Side-chain swaps in a nanobody against 3-isopropylmalate dehydratase

The starting design is a 116-residue nanobody that meets its target, 3-isopropylmalate dehydratase from Lutibacter, through all three CDRs and a little framework. The structures and binding effects here are model predictions, so experiments could show something different.

Target (possibly one domain of the enzyme): MVKFNKILSTAVPLPIENITTNQIIPAQFLKTSTREGLEKKLFKDWRYHNDGSVNDDFILNKDAYFGKILITGNNFGCGKNHKNAIWAIHDYGFRVVISSSFNNNFKYNSLNNNILPAQISKGFLQTLLKITTSDPKSLILVDFEEQIVTLKDTNQSEKFEIN

Starting nanobody: QVQLVESGGGLVQPRGSLRLSCAASGFTFSNFWMSWYRQAPGKEREMVSTISTDGSITNYSDSVKGRFTISRDNAKNTVYLHMNSLKPEDTAVYYCNALFVPRWPWGQGTQVTVSS

Numbering is sequential along each chain, not an antibody scheme. CDR1 lies along the target's P15–N18 loop, while CDR2 faces the helical residues K122, Q126 and K130. CDR3 stretches from target P13 and T133 across to W46 and H49, and framework R45 and W106 meet target D57. Every swap below is in the nanobody and is judged against the current lead, initially this design.

Trial 1. F100L and R103N alter CDR3, where F100 sits among target P13, P15, I59, K62, Y65 and T133, and R103 leans on target H49. Computed binding goes down sharply, and no reliable pose emerges. Both side chains shrink, so lost packing is plausible, but their effects can't be separated here.

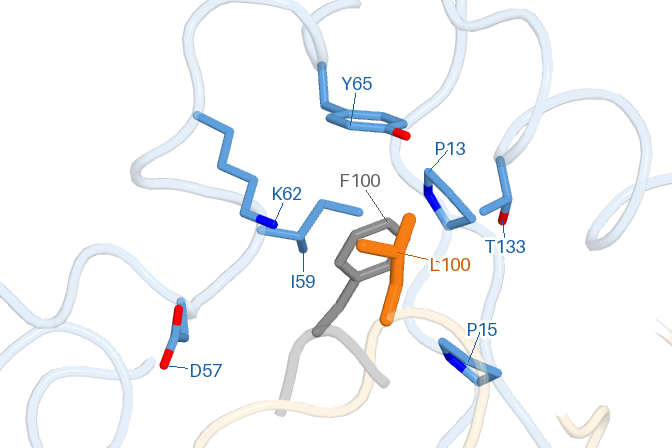
F100L near target P15, I59 and Y65, with the old side chain gray, the new one orange and target residues blue. Here and below, any dashes link polar atoms that lie close in one sampled model; the text counts only contacts that most of the models share.

Trial 2. D54T and T58S fall in CDR2. D54 forms a salt bridge with target K122, whereas T58 only grazes target K130. The pair is expected to reduce affinity greatly, and the nanobody can't be placed with confidence. Threonine has no charge to offer the lysine, which makes D54T the likelier cause, though it isn't tested alone.

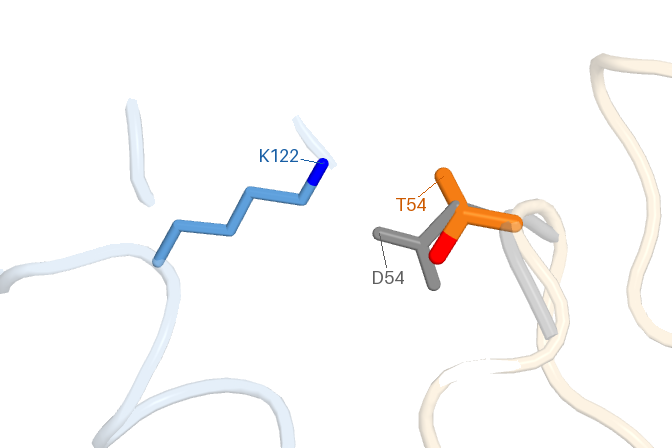
D54T beside target K122, overlaid on the earlier pose.

Trial 3. F32Y adds a hydroxyl to a CDR1 ring resting on target I16, and R103P replaces the arginine against target H49. This variant is expected to be a stronger binder and becomes the current lead. Y32 still rests on I16, and P103 touches target D45, W46, H49 and N55, although W106 loses its packing on target D57. Proline may fill this spot compactly while stiffening CDR3, but the gain belongs to the pair.

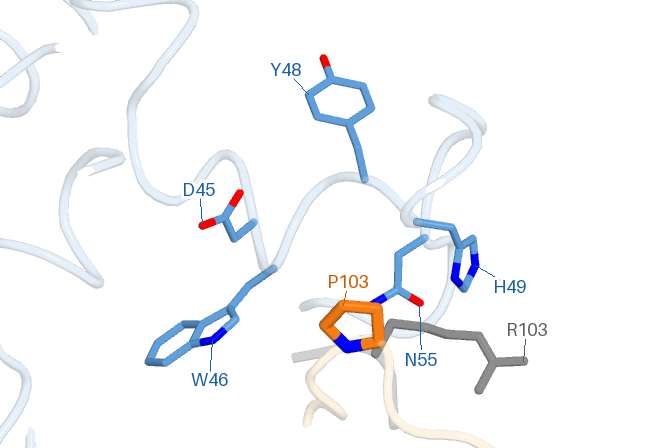
R103P among target D45, W46, H49 and N55.

Trial 4. V101Y changes a CDR3 valine that lies against target D57 and hydrogen-bonds through its backbone to target N55. It is expected to hurt badly, with no dependable pose left. A tyrosine ring is probably too large where the backbone runs this close to the target.

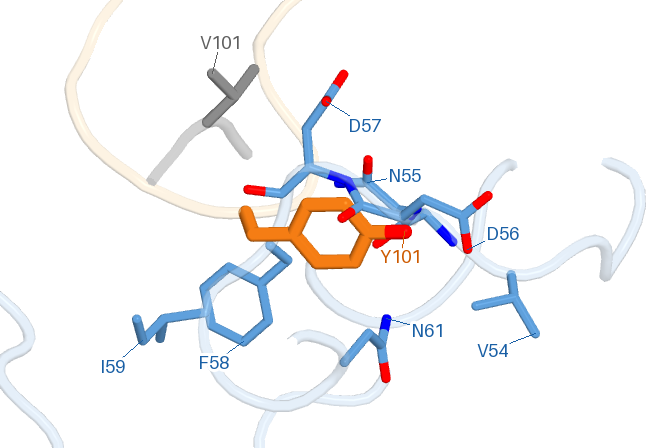
V101Y near target N55, D57 and F58, overlaid on the earlier pose.

Trial 5. Y32F restores the original ring against target I16, while P102R replaces a CDR3 proline resting on target W46. The result is far inferior by the score, and its placement is uncertain. Since F32 works in the starting pose, suspicion falls on the arginine, which gives up both proline's rigidity and its compact fit against tryptophan.

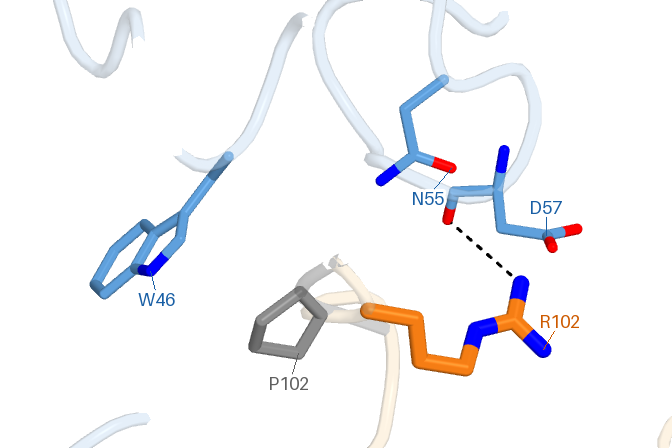
P102R near target W46, N55 and D57.

Trial 6. T53I and S56N change two CDR2 hydroxyl residues. T53 touches and hydrogen-bonds to target E17, and S56 hydrogen-bonds to target Q126. Computed binding drops steeply, without a convincing pose. Isoleucine can't donate a side-chain hydrogen bond to glutamate, and asparagine has a different reach from serine, so either could be responsible.

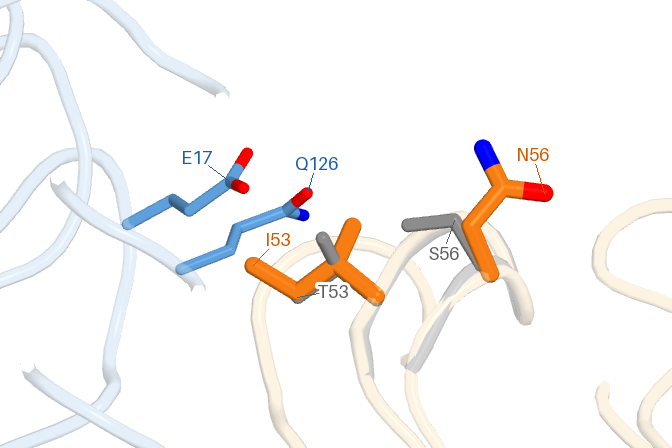
T53I and S56N with target E17 and Q126, overlaid on the earlier pose.

Trial 7. W33Y is paired with S56N. In CDR1, W33 spans target P15, L129 and K130, and S56 has its bond to target Q126. This is expected to be a much weaker binder, and its position is unresolved. Tyrosine may cover the patch less well, but S56N appears in both this loss and the previous one, so blame stays uncertain.

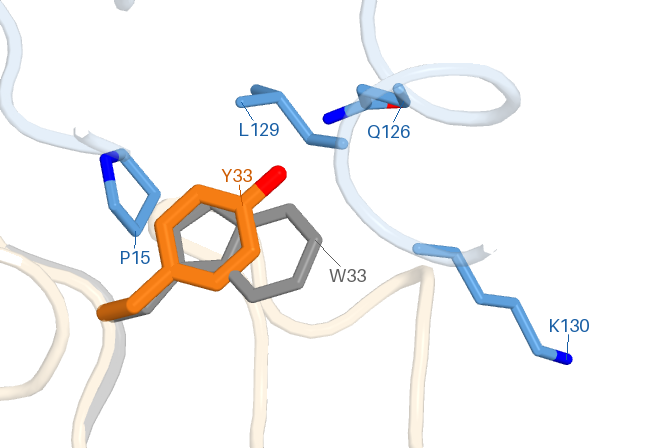
W33Y near target P15, L129 and K130, overlaid on the earlier pose.

Trial 8. F100L now comes alone, replacing the ring surrounded by target P13, P15, I59, K62, Y65 and T133. Computed binding goes down. Of those partners, L100 keeps only I59. Being hydrophobic apparently isn't enough, as this pocket seems to need the breadth of an aromatic ring.

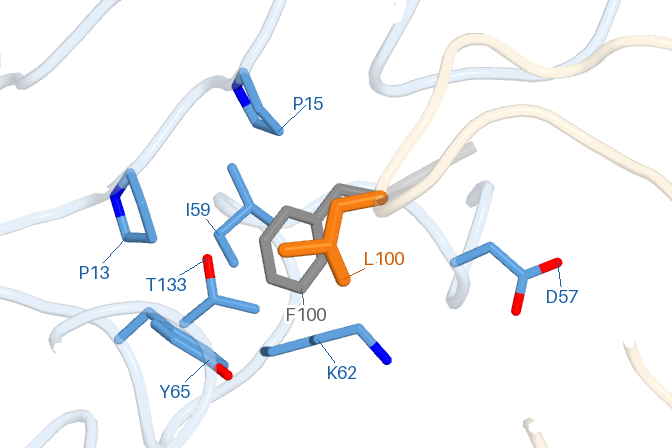
F100L with target P13, P15, I59, K62, Y65 and T133.

Trial 9. N59Y enlarges a CDR2 residue that sits against target K130. The swap is expected to reduce affinity severely, and no trustworthy pose is found. The ring may crowd the target helix, though there are no new contacts to check that against.

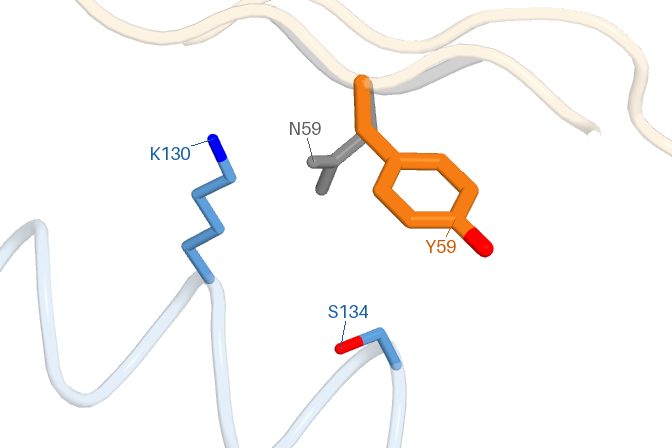
N59Y near target K130 and S134, overlaid on the earlier pose.

Trial 10. I57T and V101T each introduce a threonine. I57 in CDR2 lies on target Q126 and K130, while V101 touches target D57 and bonds through its backbone to target N55. Together they are expected to enhance affinity, and both enter the current lead. T57 keeps only K130, T101 keeps the N55 bond but no longer packs against target D57, and F100 loses target P13. Reduced packing doesn't explain a gain, but small polar side chains may suit these polar neighbors better.

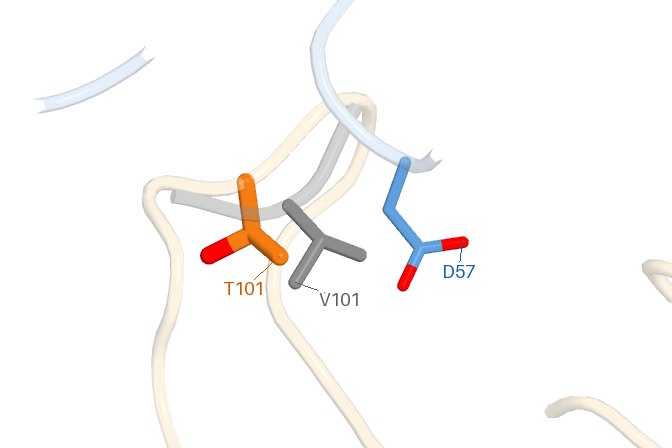
V101T beside target D57.

Trial 11. T53S removes a methyl group from the residue that touches and hydrogen-bonds to target E17. Computed binding goes up, so the current lead takes the serine. S53 keeps both interactions, leaving no obvious explanation in the contacts. The hydroxyl may be the useful part, with extra bulk unwelcome, which would also fit trial 6.

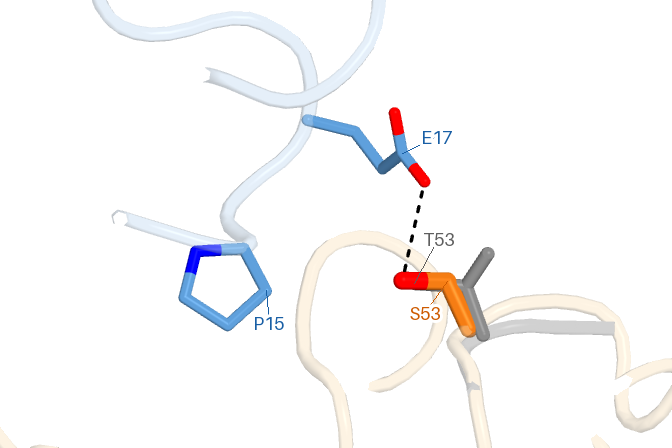
T53S near target P15 and E17.

Trial 12. L99I moves the branch point of a CDR3 side chain resting on target P15. The variant is inferior by the score. I99 still touches P15, so the contacts don't account for it. Branching next to the backbone might suit the loop's shape less well.

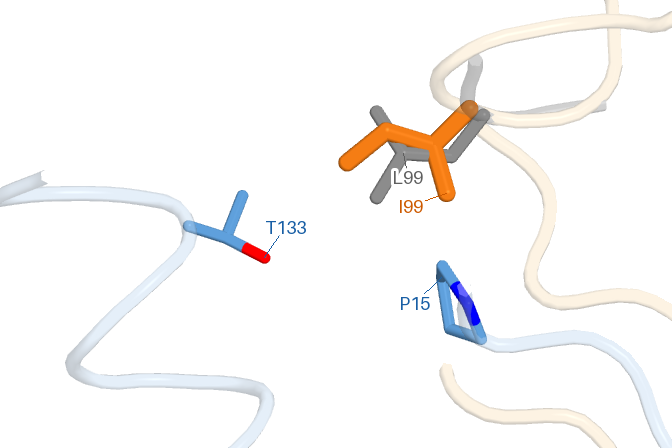
L99I near target P15 and T133.

Trial 13. L99V shortens that same neighbor of target P15, and F100R replaces the ring among target P15, I59, K62, Y65 and T133. The combination is expected to hurt greatly and yields no credible pose. Arginine would bring positive charge into a largely nonpolar pocket beside a lysine, and valine shares isoleucine's early branch, so both may contribute.

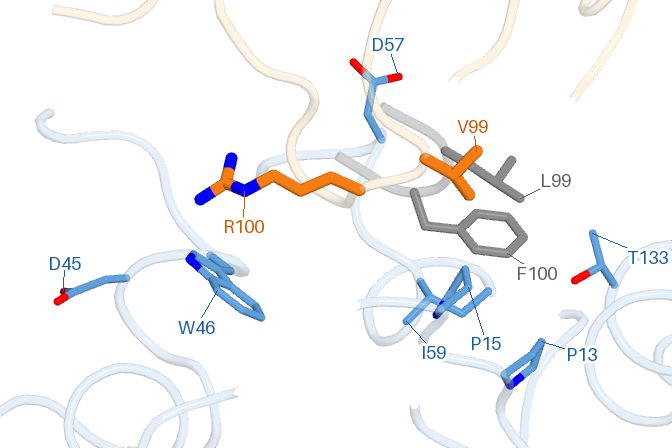
F100R and L99V near target P15, I59 and T133, overlaid on the earlier pose.

Trial 14. P102Y puts an aromatic residue in place of the proline on target W46. Computed binding falls a long way, and the docking becomes unreliable. Along with trial 5, this suggests that the position has little room for large side chains, or depends on proline to shape CDR3.

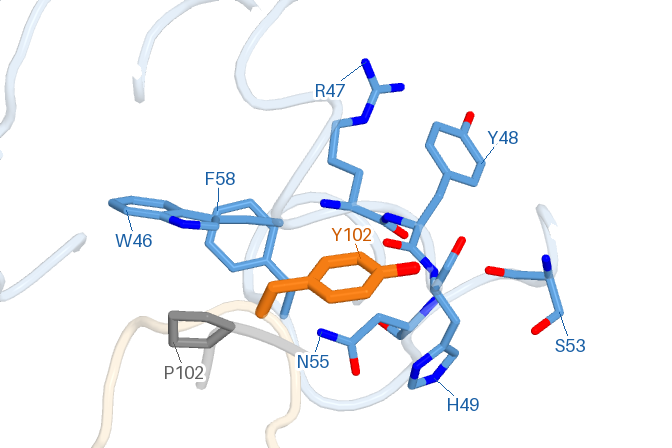
P102Y near target W46, H49 and N55, overlaid on the earlier pose.

Trial 15. W33F trims the ring system covering target P15, L129 and K130. It is expected to be a weaker binder. F33 holds P15 and L129 but loses K130, and a backbone-to-backbone hydrogen bond between T101 and target D57 also disappears. A single ring seems too small to bridge the target's loop and helix fully, consistent with trial 7.

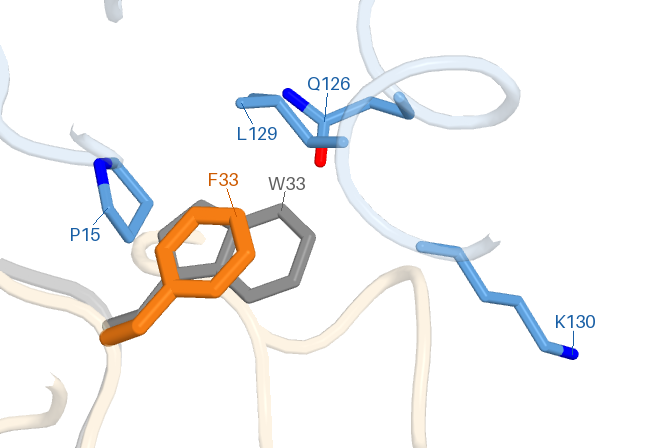
W33F with target P15, L129 and K130.

Trial 16. N31E accompanies F100L. N31 in CDR1 touches target E17, makes two hydrogen bonds to its backbone and bonds to target N18, while F100 occupies its pocket by target I59 and Y65. The pair is far inferior by the score. E31 loses one bond to the E17 backbone, and L100 touches target P13, P15 and I59 but misses K62, Y65 and T133. Placing an acid next to E17 may add to the cost already seen for leucine.

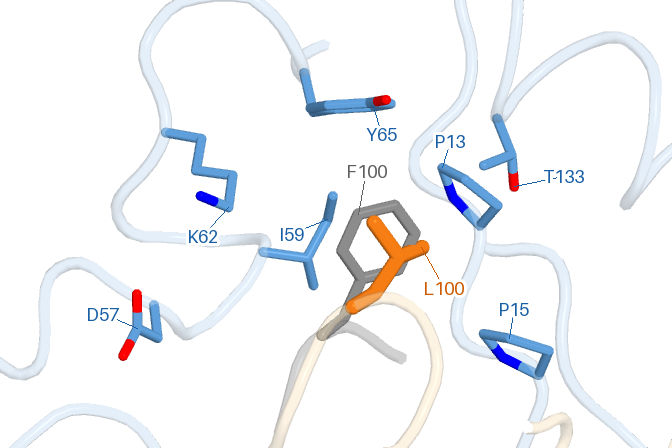
F100L near target P13, P15, I59 and Y65.

Trial 17. T57D puts an acid where threonine touches target K130, and P103S replaces the proline against target D45, W46, H49 and N55. These swaps are expected to reduce affinity heavily, and no pose is well supported. Any attraction to the lysine doesn't rescue the pair. Losing proline's packing and stiffness is a plausible cause, though neither swap is isolated.

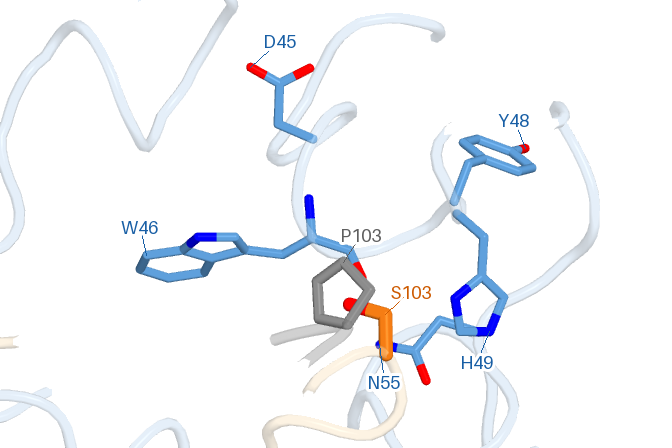
P103S near target D45, W46, H49 and N55, overlaid on the earlier pose.

The best design overall comes from trial 11 and carries F32Y, T53S, I57T, V101T and R103P. It is expected to be a much stronger binder than the start, and its predicted interface is confident.

Final nanobody: QVQLVESGGGLVQPRGSLRLSCAASGFTFSNYWMSWYRQAPGKEREMVSTISSDGSTTNYSDSVKGRFTISRDNAKNTVYLHMNSLKPEDTAVYYCNALFTPPWPWGQGTQVTVSS

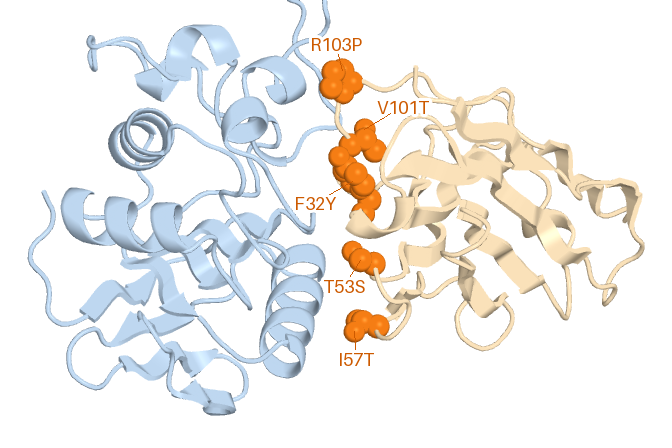
The whole final complex, with the target pale blue, the nanobody pale orange and side chains that differ from the start as orange spheres.

For this target, the predictions favor broad nonpolar side chains around target P15. That means tryptophan at nanobody position 33 to reach target L129 and K130, leucine at 99, and phenylalanine at 100 for the pocket by target I59 and Y65. Near target W46 they favor compact residues, with proline at nanobody 102 and probably at 103.

The polar edges seem to want small partners: serine at nanobody 53 for target E17 and asparagine at 59 for target K130. Paired swaps give weaker support for the nanobody's N31 against target E17 and N18, Y32 on target I16, D54 opposite target K122, and S56, T57 and T101. The predictions argue against shrinking the aromatics at nanobody 33 and 100, putting tyrosine at 59, 101 or 102, and, less certainly, adding charge at 31, 57, 100 or 102.